The target is a HIT domain-containing protein from Burkholderiales.

Target sequence: MHTETPASCPLCQPQDETLIWHDEQFRVIAVDDPAYPGFTRVIWNAHAAEMTDLPPAARAHLMQAVWTVEQALRDTLQPHKINLASLGNMVPHLHWHLIPRWQDDLHFPDPVWAAPKHDPARHVIWHDSRLKAIRARLPECHAHIRSALALR

Starting minibinder sequence: QQSKTDRLYDARIEYLREFFDDRARRNPGLSDDDPLTDAEKEEIRARFRQIARELGVPFKESALNRFLRVA

The predicted pose of the binder on its target:
Amino acid sequence: MHTETPASCPLCQPQDETLIWHDEQFRVIAVDDPAYPGFTRVIWNAHAAEMTDLPPAARAHLMQAVWTVEQALRDTLQPHKINLASLGNMVPHLHWHLIPRWQDDLHFPDPVWAAPKHDPARHVIWHDSRLKAIRARLPECHAHIRSALALR
Amino acid sequence: QQSKTDRLYDARIEYLREFFDDRARRNPGLSDDDPLTDAEKEEIRARFRQIARELGVPFKESALNRFLRVA
């Protein structure tokens, strides 16, 4: 059995995260991807590889946070779809991706790990007006996330 | 006043417009479908890193790798 140690894990030793929310159990960060405004991660603070490594109550707690973030993204950004994915092959430390999707985004209808429809650098130029409009909503979105998480 | 992350986005877009204008000027036979070379991707990566540094915005190499479709 191979287990990454906390000392070598980039999510146990984070650098330069854009924090939206942080508490004793998890944090929520904004992912810097110009093609995917609103891309967000919910990261469990302790070094755990899988959801089923957590006690049932902790699993429920983490998923409630994920769904709270999803709802805030939907309410403020109005994407065509939200993709939820855990994955973790590169960093085996429990985190959830929340990715707002639009029909004209770089990969739609494919997953964001598939081959993009165009070079990402070209795509963001072509869609700058739409992407910038979404980005302008992010402060409201992040405030909504913080308020909703504080109420739980 | 514009946030640092909005300024980062705007500066990167402005750079990319200049990059593609210059690329097209230097290579008039290229079409929009011609992919970026590895050297061009590295040039963009280096400039994106520099822009983030100049604006005092945290920079994460893995995010740029994901954006440019590099390993």

All structures and binding outcomes described here come from computation, and none has been measured.

The first variant makes three mutations in the binder's first helix: Y9M, R12K and F20Y. Y9 lies against the target's P34, K132 and R135 and hydrogen-bonds to its D128. R12 forms a salt bridge with the target's D32, and F20 rests on the target's A121, R122 and I125. Predicted target engagement is reduced relative to the starting design, which remains the running best. The variant has no reliable modelled pose. Methionine cannot replace the tyrosine hydroxyl, and a new hydroxyl at position 20 may be awkward to bury, but the effects cannot be separated.

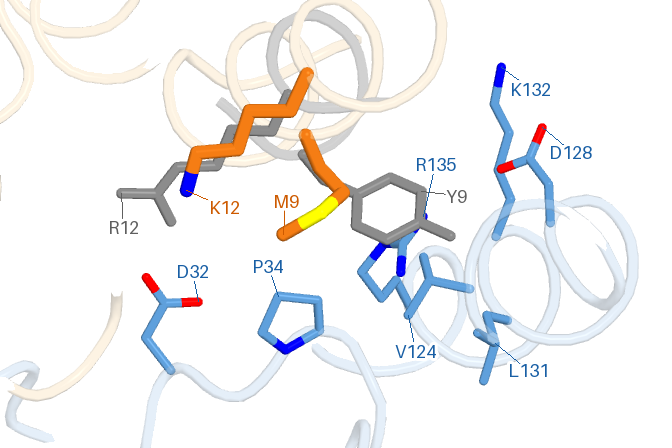
Y9M and R12K near the target's D32, P34, D128, K132 and R135, with old side chains in gray, new ones in orange and target residues in blue. Here and below, any dashes link polar atoms that lie close in one sampled model; the discussion ignores those that don't recur across predictions.

The next mutation is A63V, in the binder's third helix, where alanine only grazes the target's D32. With A63V, the predicted affinity rises, and this variant becomes the running best. Valine packs against the target's D33, although the binder's I13 loses its contact with D128. The two extra methyl groups probably fill space beside the target loop that alanine leaves empty.

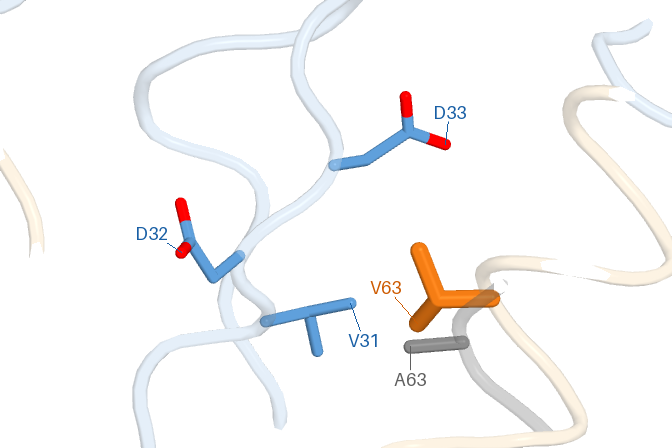
A63V beside the target's V31, D32 and D33.

K60G and R66K are made together. The binder's loop residue K60 brushes the target's Q15, D16 and E17, while R66, in the third helix, forms a salt bridge with the target's D33 and sits near its positively charged R41. The variant is predicted to bind about as tightly as the running best, and neither mutation is kept. Glycine makes no steady contact, and lysine loses the salt bridge while staying close to R41. That salt bridge therefore appears dispensable.

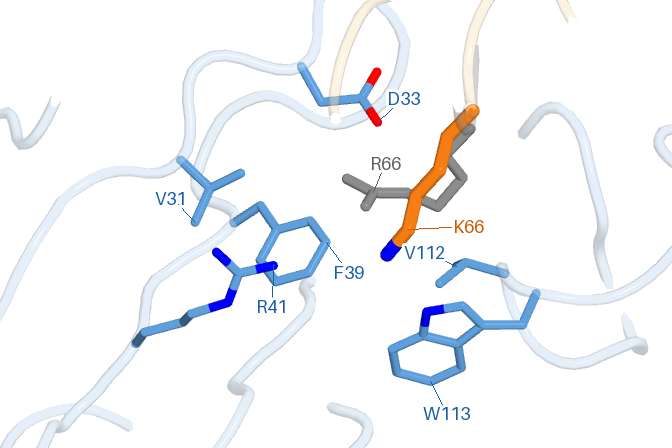
R66K near the target's D33, F39 and R41.

F20L is paired with the reversion V63A, replacing the binder's ring on target residues A121, R122 and I125 and its valine against the target's D33. Binding drops sharply in the model, and the pair is discarded. No dependable pose emerges. Both side chains become smaller, so packing is plausibly lost in two places at once.

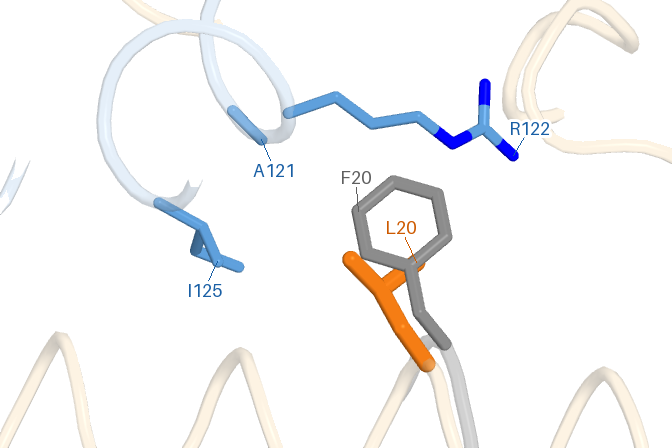
F20L beside the target's A121, R122 and I125.

Another variant combines R12H, I13L and R66M. In the running best, R12 only skims the target's P34, I13 packs against its V124, and R66 pairs with its D33. Modelled engagement is greatly reduced, so the running best stands. The binder cannot be placed with confidence, leaving the cause open. The lost salt bridge is a poor explanation by itself, since the variant with K66 managed without it. Leucine's different branching might fit badly at position 13.

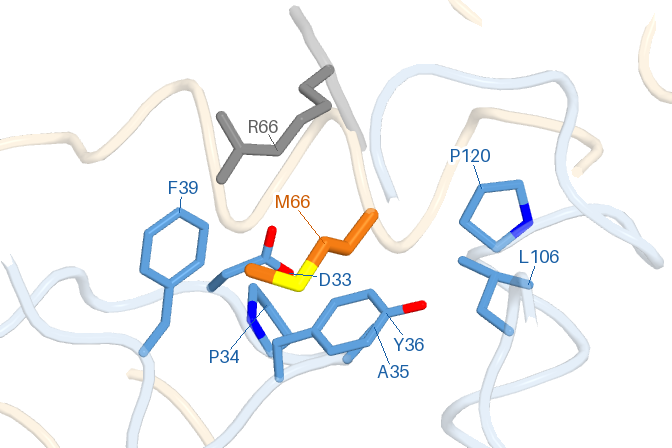
R66M near the target's D33, P34 and F39, with the variant laid onto the earlier design's pose.

L16K and L36Q replace two binder leucines. L16, in the first helix, lies on the target's A121 and I125. L36, in a loop, packs against the target's D119 and makes a backbone hydrogen bond to it. With these mutations, the predicted affinity falls steeply, and both leucines are retained. The model finds no convincing pose. Putting a charge against nonpolar A121 and I125 is probably costly, though glutamine could also disturb the loop.

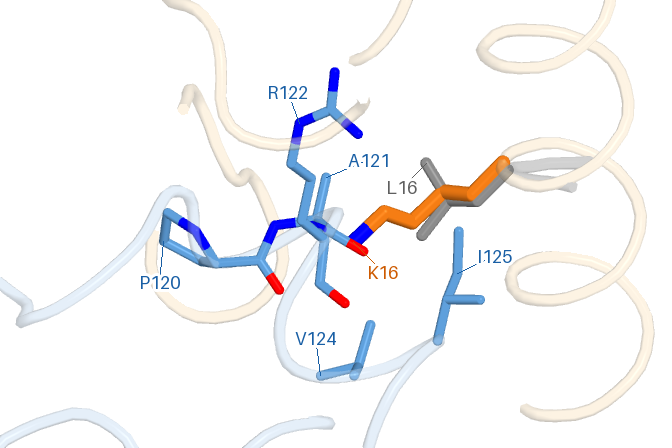
L16K near the target's A121, V124 and I125, with the variant laid onto the earlier design's pose.

Next come I13V and D32P. The binder's I13 contacts the target's V124, and the binder's own D32, in a loop, holds the target's R122 through a salt bridge and a backbone hydrogen bond. This variant is expected to bind more loosely and is set aside. Valine scarcely reaches V124 and D128, and proline keeps the backbone bond but loses the salt bridge. Either loss could be responsible. The binder's Y9 gains packing on V124 and its K60 a hydrogen bond to the backbone of Q15, apparently without compensating.

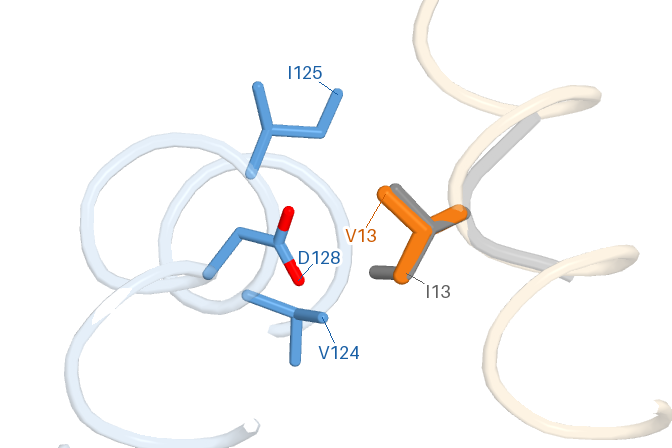
I13V beside the target's V124, I125 and D128.

F20L is now made alone, at the binder position that spans the target's A121, R122 and I125. Computed binding drops a long way, so phenylalanine stays. Leucine keeps contact with R122 but loses A121 and I125. Nonpolar character is evidently not enough here: the broad, flat ring seems necessary to cover this stretch of the target helix.

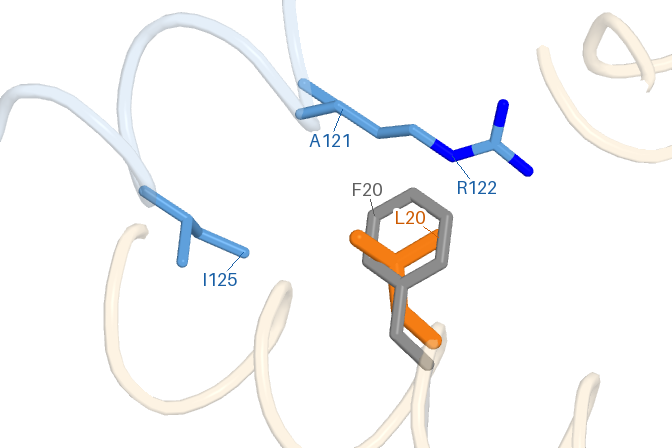
F20L with the target's A121, R122 and I125.

F67Y and V70S alter the binder's C-terminal end. F67, in the third helix, nestles among the target's P34, A35, P120, A121 and V124, while V70, in the tail, has no steady target contact. Predicted engagement is improved, and both mutations enter the running best. Tyrosine packs on P34 and A121, its backbone hydrogen-bonds to that of A121, and serine lightly touches P116.

Elsewhere, the binder's I13 gains packing on I125 and D128, and its K60 takes over from P58 against the target's D16. The binder's T5 loses a backbone hydrogen bond to R135. These scattered changes suggest that the binder settles a little differently. Neither mutation can be credited alone, and the new bond at position 67 does not involve the tyrosine hydroxyl.

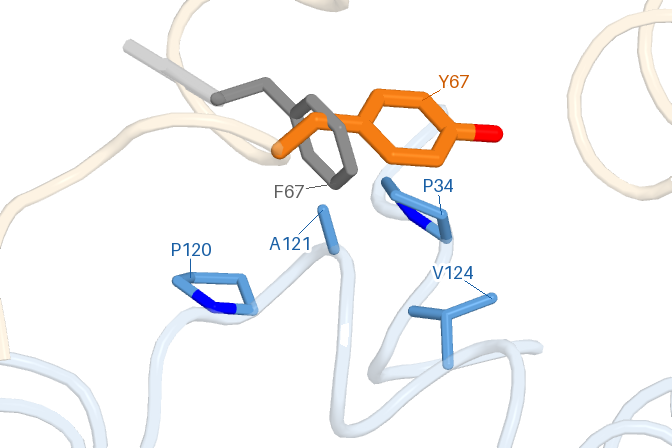
F67Y among the target's P34, P120, A121 and V124, with the old binder laid onto the new pose.

R17E reverses a charge in the binder's first helix, where arginine packs on the target's I125 and D128 and forms a salt bridge with the latter. With R17E, the predicted affinity falls severely, and the mutation is rejected. No trustworthy pose remains. The likely reason is that glutamate turns attraction to D128 into repulsion, while also offering less side chain to lay against I125.

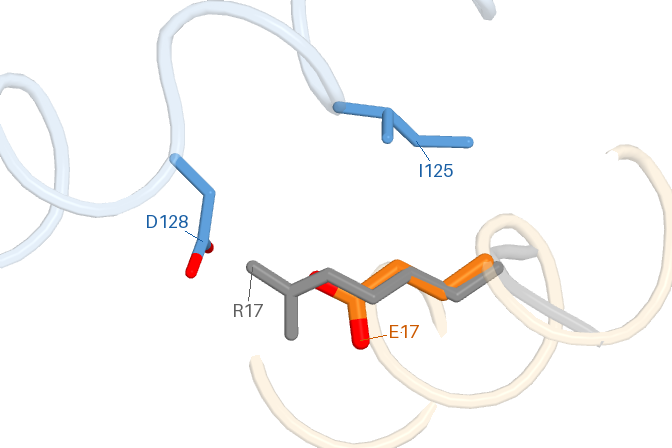
R17E beside the target's I125 and D128.

F20H puts a different ring in place of the binder's phenylalanine on target residues A121, R122 and I125. The variant is predicted to bind much more loosely, leaving the running best unchanged. Like leucine, histidine retains only R122. The binder's R66 picks up the target's P34, but its L36 loses both packing and hydrogen bonding with D119. A smaller, more polar ring appears unable to cover this largely nonpolar patch.

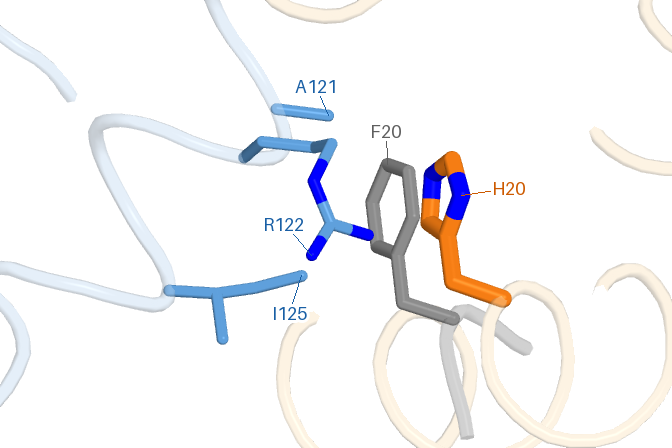
F20H beside the target's A121, R122 and I125.

Y9Q, V63Y and A71H are spread along the binder. At this stage Y9 rests on the target's R135, V63 on its D32, and the terminal A71 on its H118. Binding drops heavily in the model, and none of the three is kept. Glutamine still contacts R135 and adds P34, tyrosine at position 63 meets P120 instead of D32, and histidine has no steady partner. The binder also loses the packing of I13 on I125 and the hydrogen bond from L36 to D119. A bulky residue at position 63 may shift the interface, although its effect is not isolated.

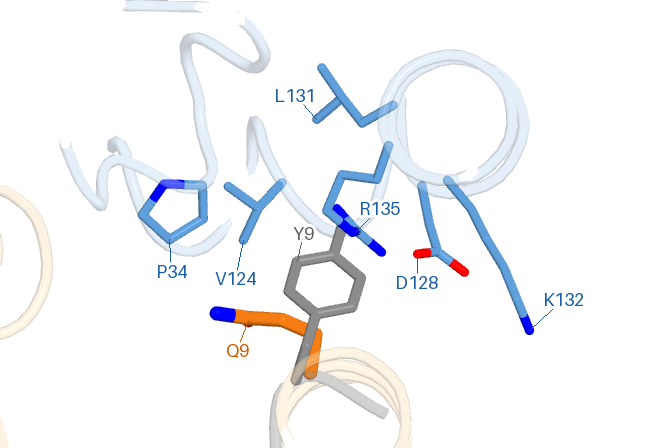
Y9Q near the target's P34, D128, K132 and R135.

The following variant carries T5Q, R12H and R66K. The binder's T5 just reaches the target's R135, and R12 has no steady contact. R66 packs against the target's D33 and forms a salt bridge with it, close to R41. Predicted engagement is improved, and all three mutations join the running best. Q5 and H12 remain as peripheral as their predecessors. K66 packs on D33 and P34, with neither the salt bridge nor the close approach to R41. The binder's K60 gains a hydrogen bond to the target's T18 and a salt bridge with its D32.

Less repulsion and a better-placed K60 could explain the gain. However, R66K brought no net benefit earlier alongside K60G, so it cannot simply be given the credit.

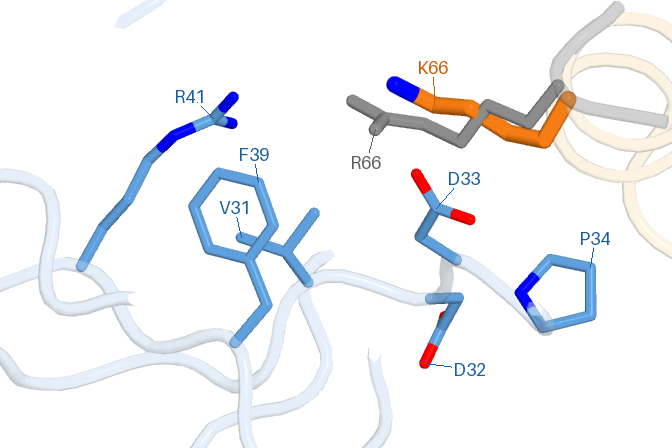
R66K near the target's D32, D33, P34 and R41.

I13V, A24L and R69Y are then combined. The binder's I13 packs on the target's I125, A24 has no steady contact at the end of the first helix, and R69 in the tail skims the target's V112, P116, D119 and P120. With these mutations, the predicted affinity falls, and the running best is retained. Valine contacts D128 instead of I125, L24 finds no partner, and tyrosine only brushes P120.

The binder's Y9 gains contacts with V124 and D128, and its S70 with P116. However, its Y67 leaves A121, its D32 stops packing on R122, and its K60 loses the salt bridge with the target's D32. The new contacts appear to be worth less than those they replace.

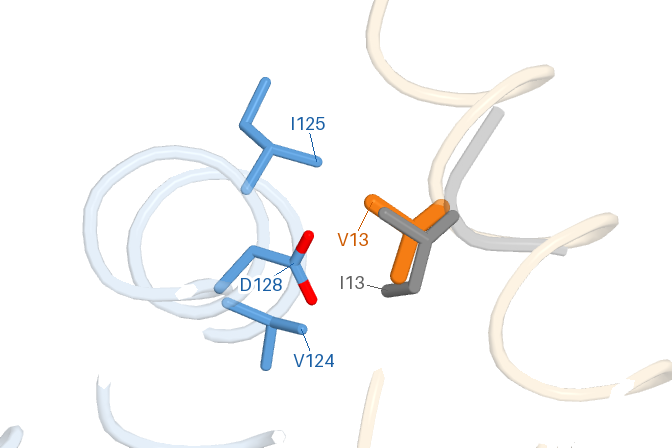
I13V near the target's V124, I125 and D128.

R26N, in the binder's first helix, is combined with A52S and R53A in its second. None of the original residues touches the target steadily. The variant is expected to bind much like the running best and is not adopted. The replacements make no steady contacts either, which suggests that these positions have little influence on recognition.

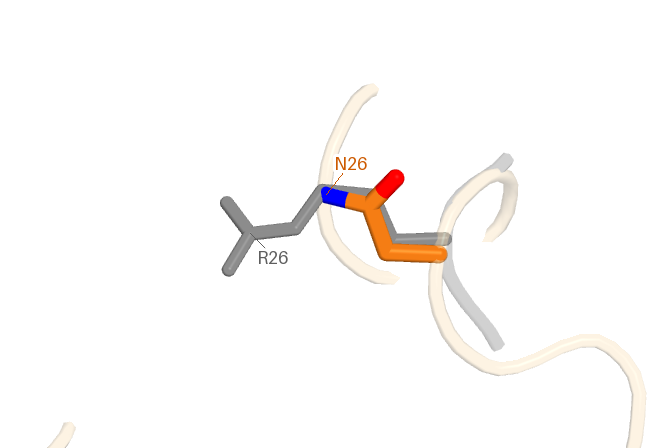
R26N, with no target residue close enough to be drawn.

I13V and R69Y return without A24L, again replacing the binder's isoleucine on the target's I125 and its arginine near V112, P116, D119 and P120. Modelled binding drops, and the pair is not kept. Valine again trades I125 for D128, tyrosine barely meets P120, and the binder's Y67 loses A121. New packing by the binder's Y9, R17 and S70 does not appear to make up for this. A24L is thus unnecessary for the decline. Every variant containing I13V fares worse, which points toward valine being too short, though it is never tested alone.

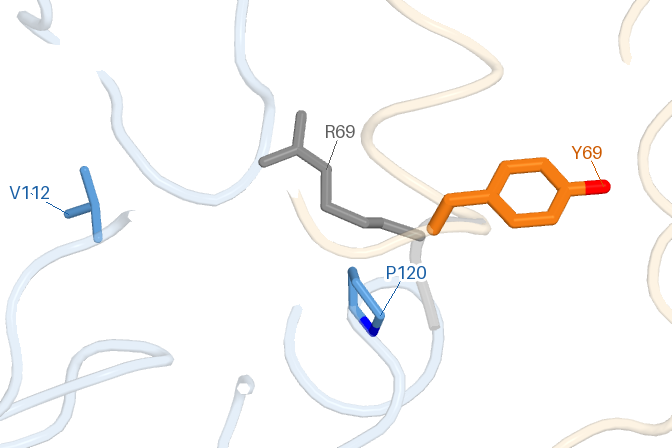
R69Y near the target's V112 and P120.

F20L is combined with the reversions V63A and Y67F. The binder's F20 covers the target's A121, R122 and I125, and V63 lies against the target's D32. Y67 packs on the target's P34, A121 and V124 and shares a backbone hydrogen bond with A121. Predicted engagement is greatly reduced, and the running best stands. The model yields no reliable pose. Since F20L alone is already very damaging, this result says little about the two reversions.

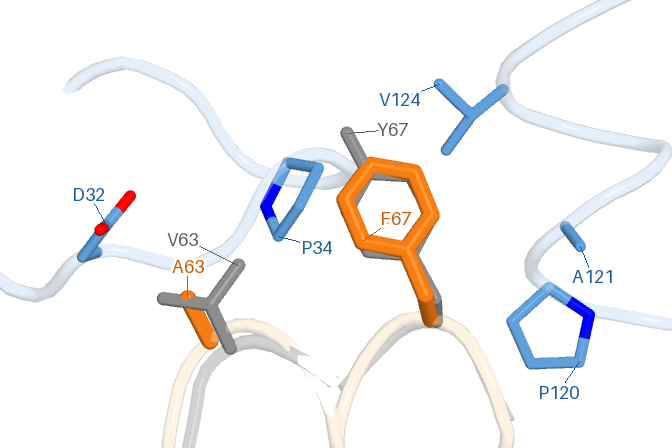
Y67F and V63A near the target's D32, P34, P120, A121 and V124.

The best design overall carries T5Q, R12H, A63V, R66K, F67Y and V70S. It is predicted to bind far better than the starting design, with a confidently modelled interface.

Final sequence: QQSKQDRLYDAHIEYLREFFDDRARRNPGLSDDDPLTDAEKEEIRARFRQIARELGVPFKESVLNKYLRSA

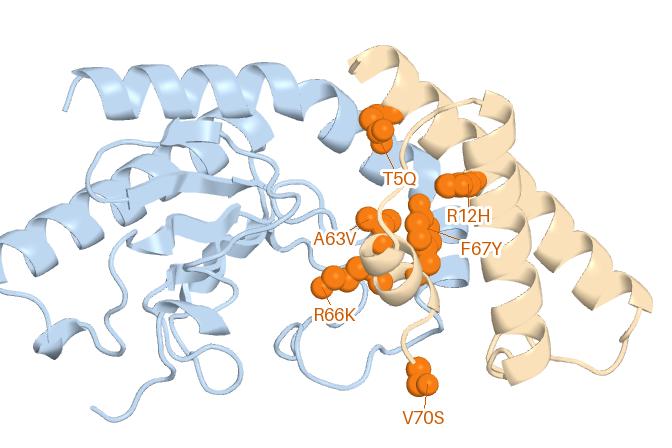
The final complex, with the target in pale blue, the binder in pale orange and side chains that differ from the start as orange spheres.

The predictions favor a binder that covers the target helix around A121, V124 and I125 with well-fitted nonpolar side chains. The clearest case is phenylalanine at binder position 20, supported by leucine at 16 and isoleucine at 13. A positive residue at 17, facing the target's D128, is also strongly favored. Around this core, the best design pairs its D6, D10 and D32 with the target's R135, K132 and R122, respectively. It also lays Y9 on R135 and holds the target's D119 with L36, although none of these contacts is tested in isolation.

Along the target's D32–P34 loop, the predictions favor a compact branched residue, valine, at binder position 63. With less certainty, they support tyrosine at 67, bridging P34 and the target helix, and lysines at 60 and 66. Binder positions 26, 52 and 53 appear tolerant of change. The mutations to avoid, according to the model, are a smaller or more polar side chain at 20 and a negative charge at 17. On the weaker evidence of combined mutations, the same goes for a charge at 16, a shorter side chain at 13 and a bulky ring at 63.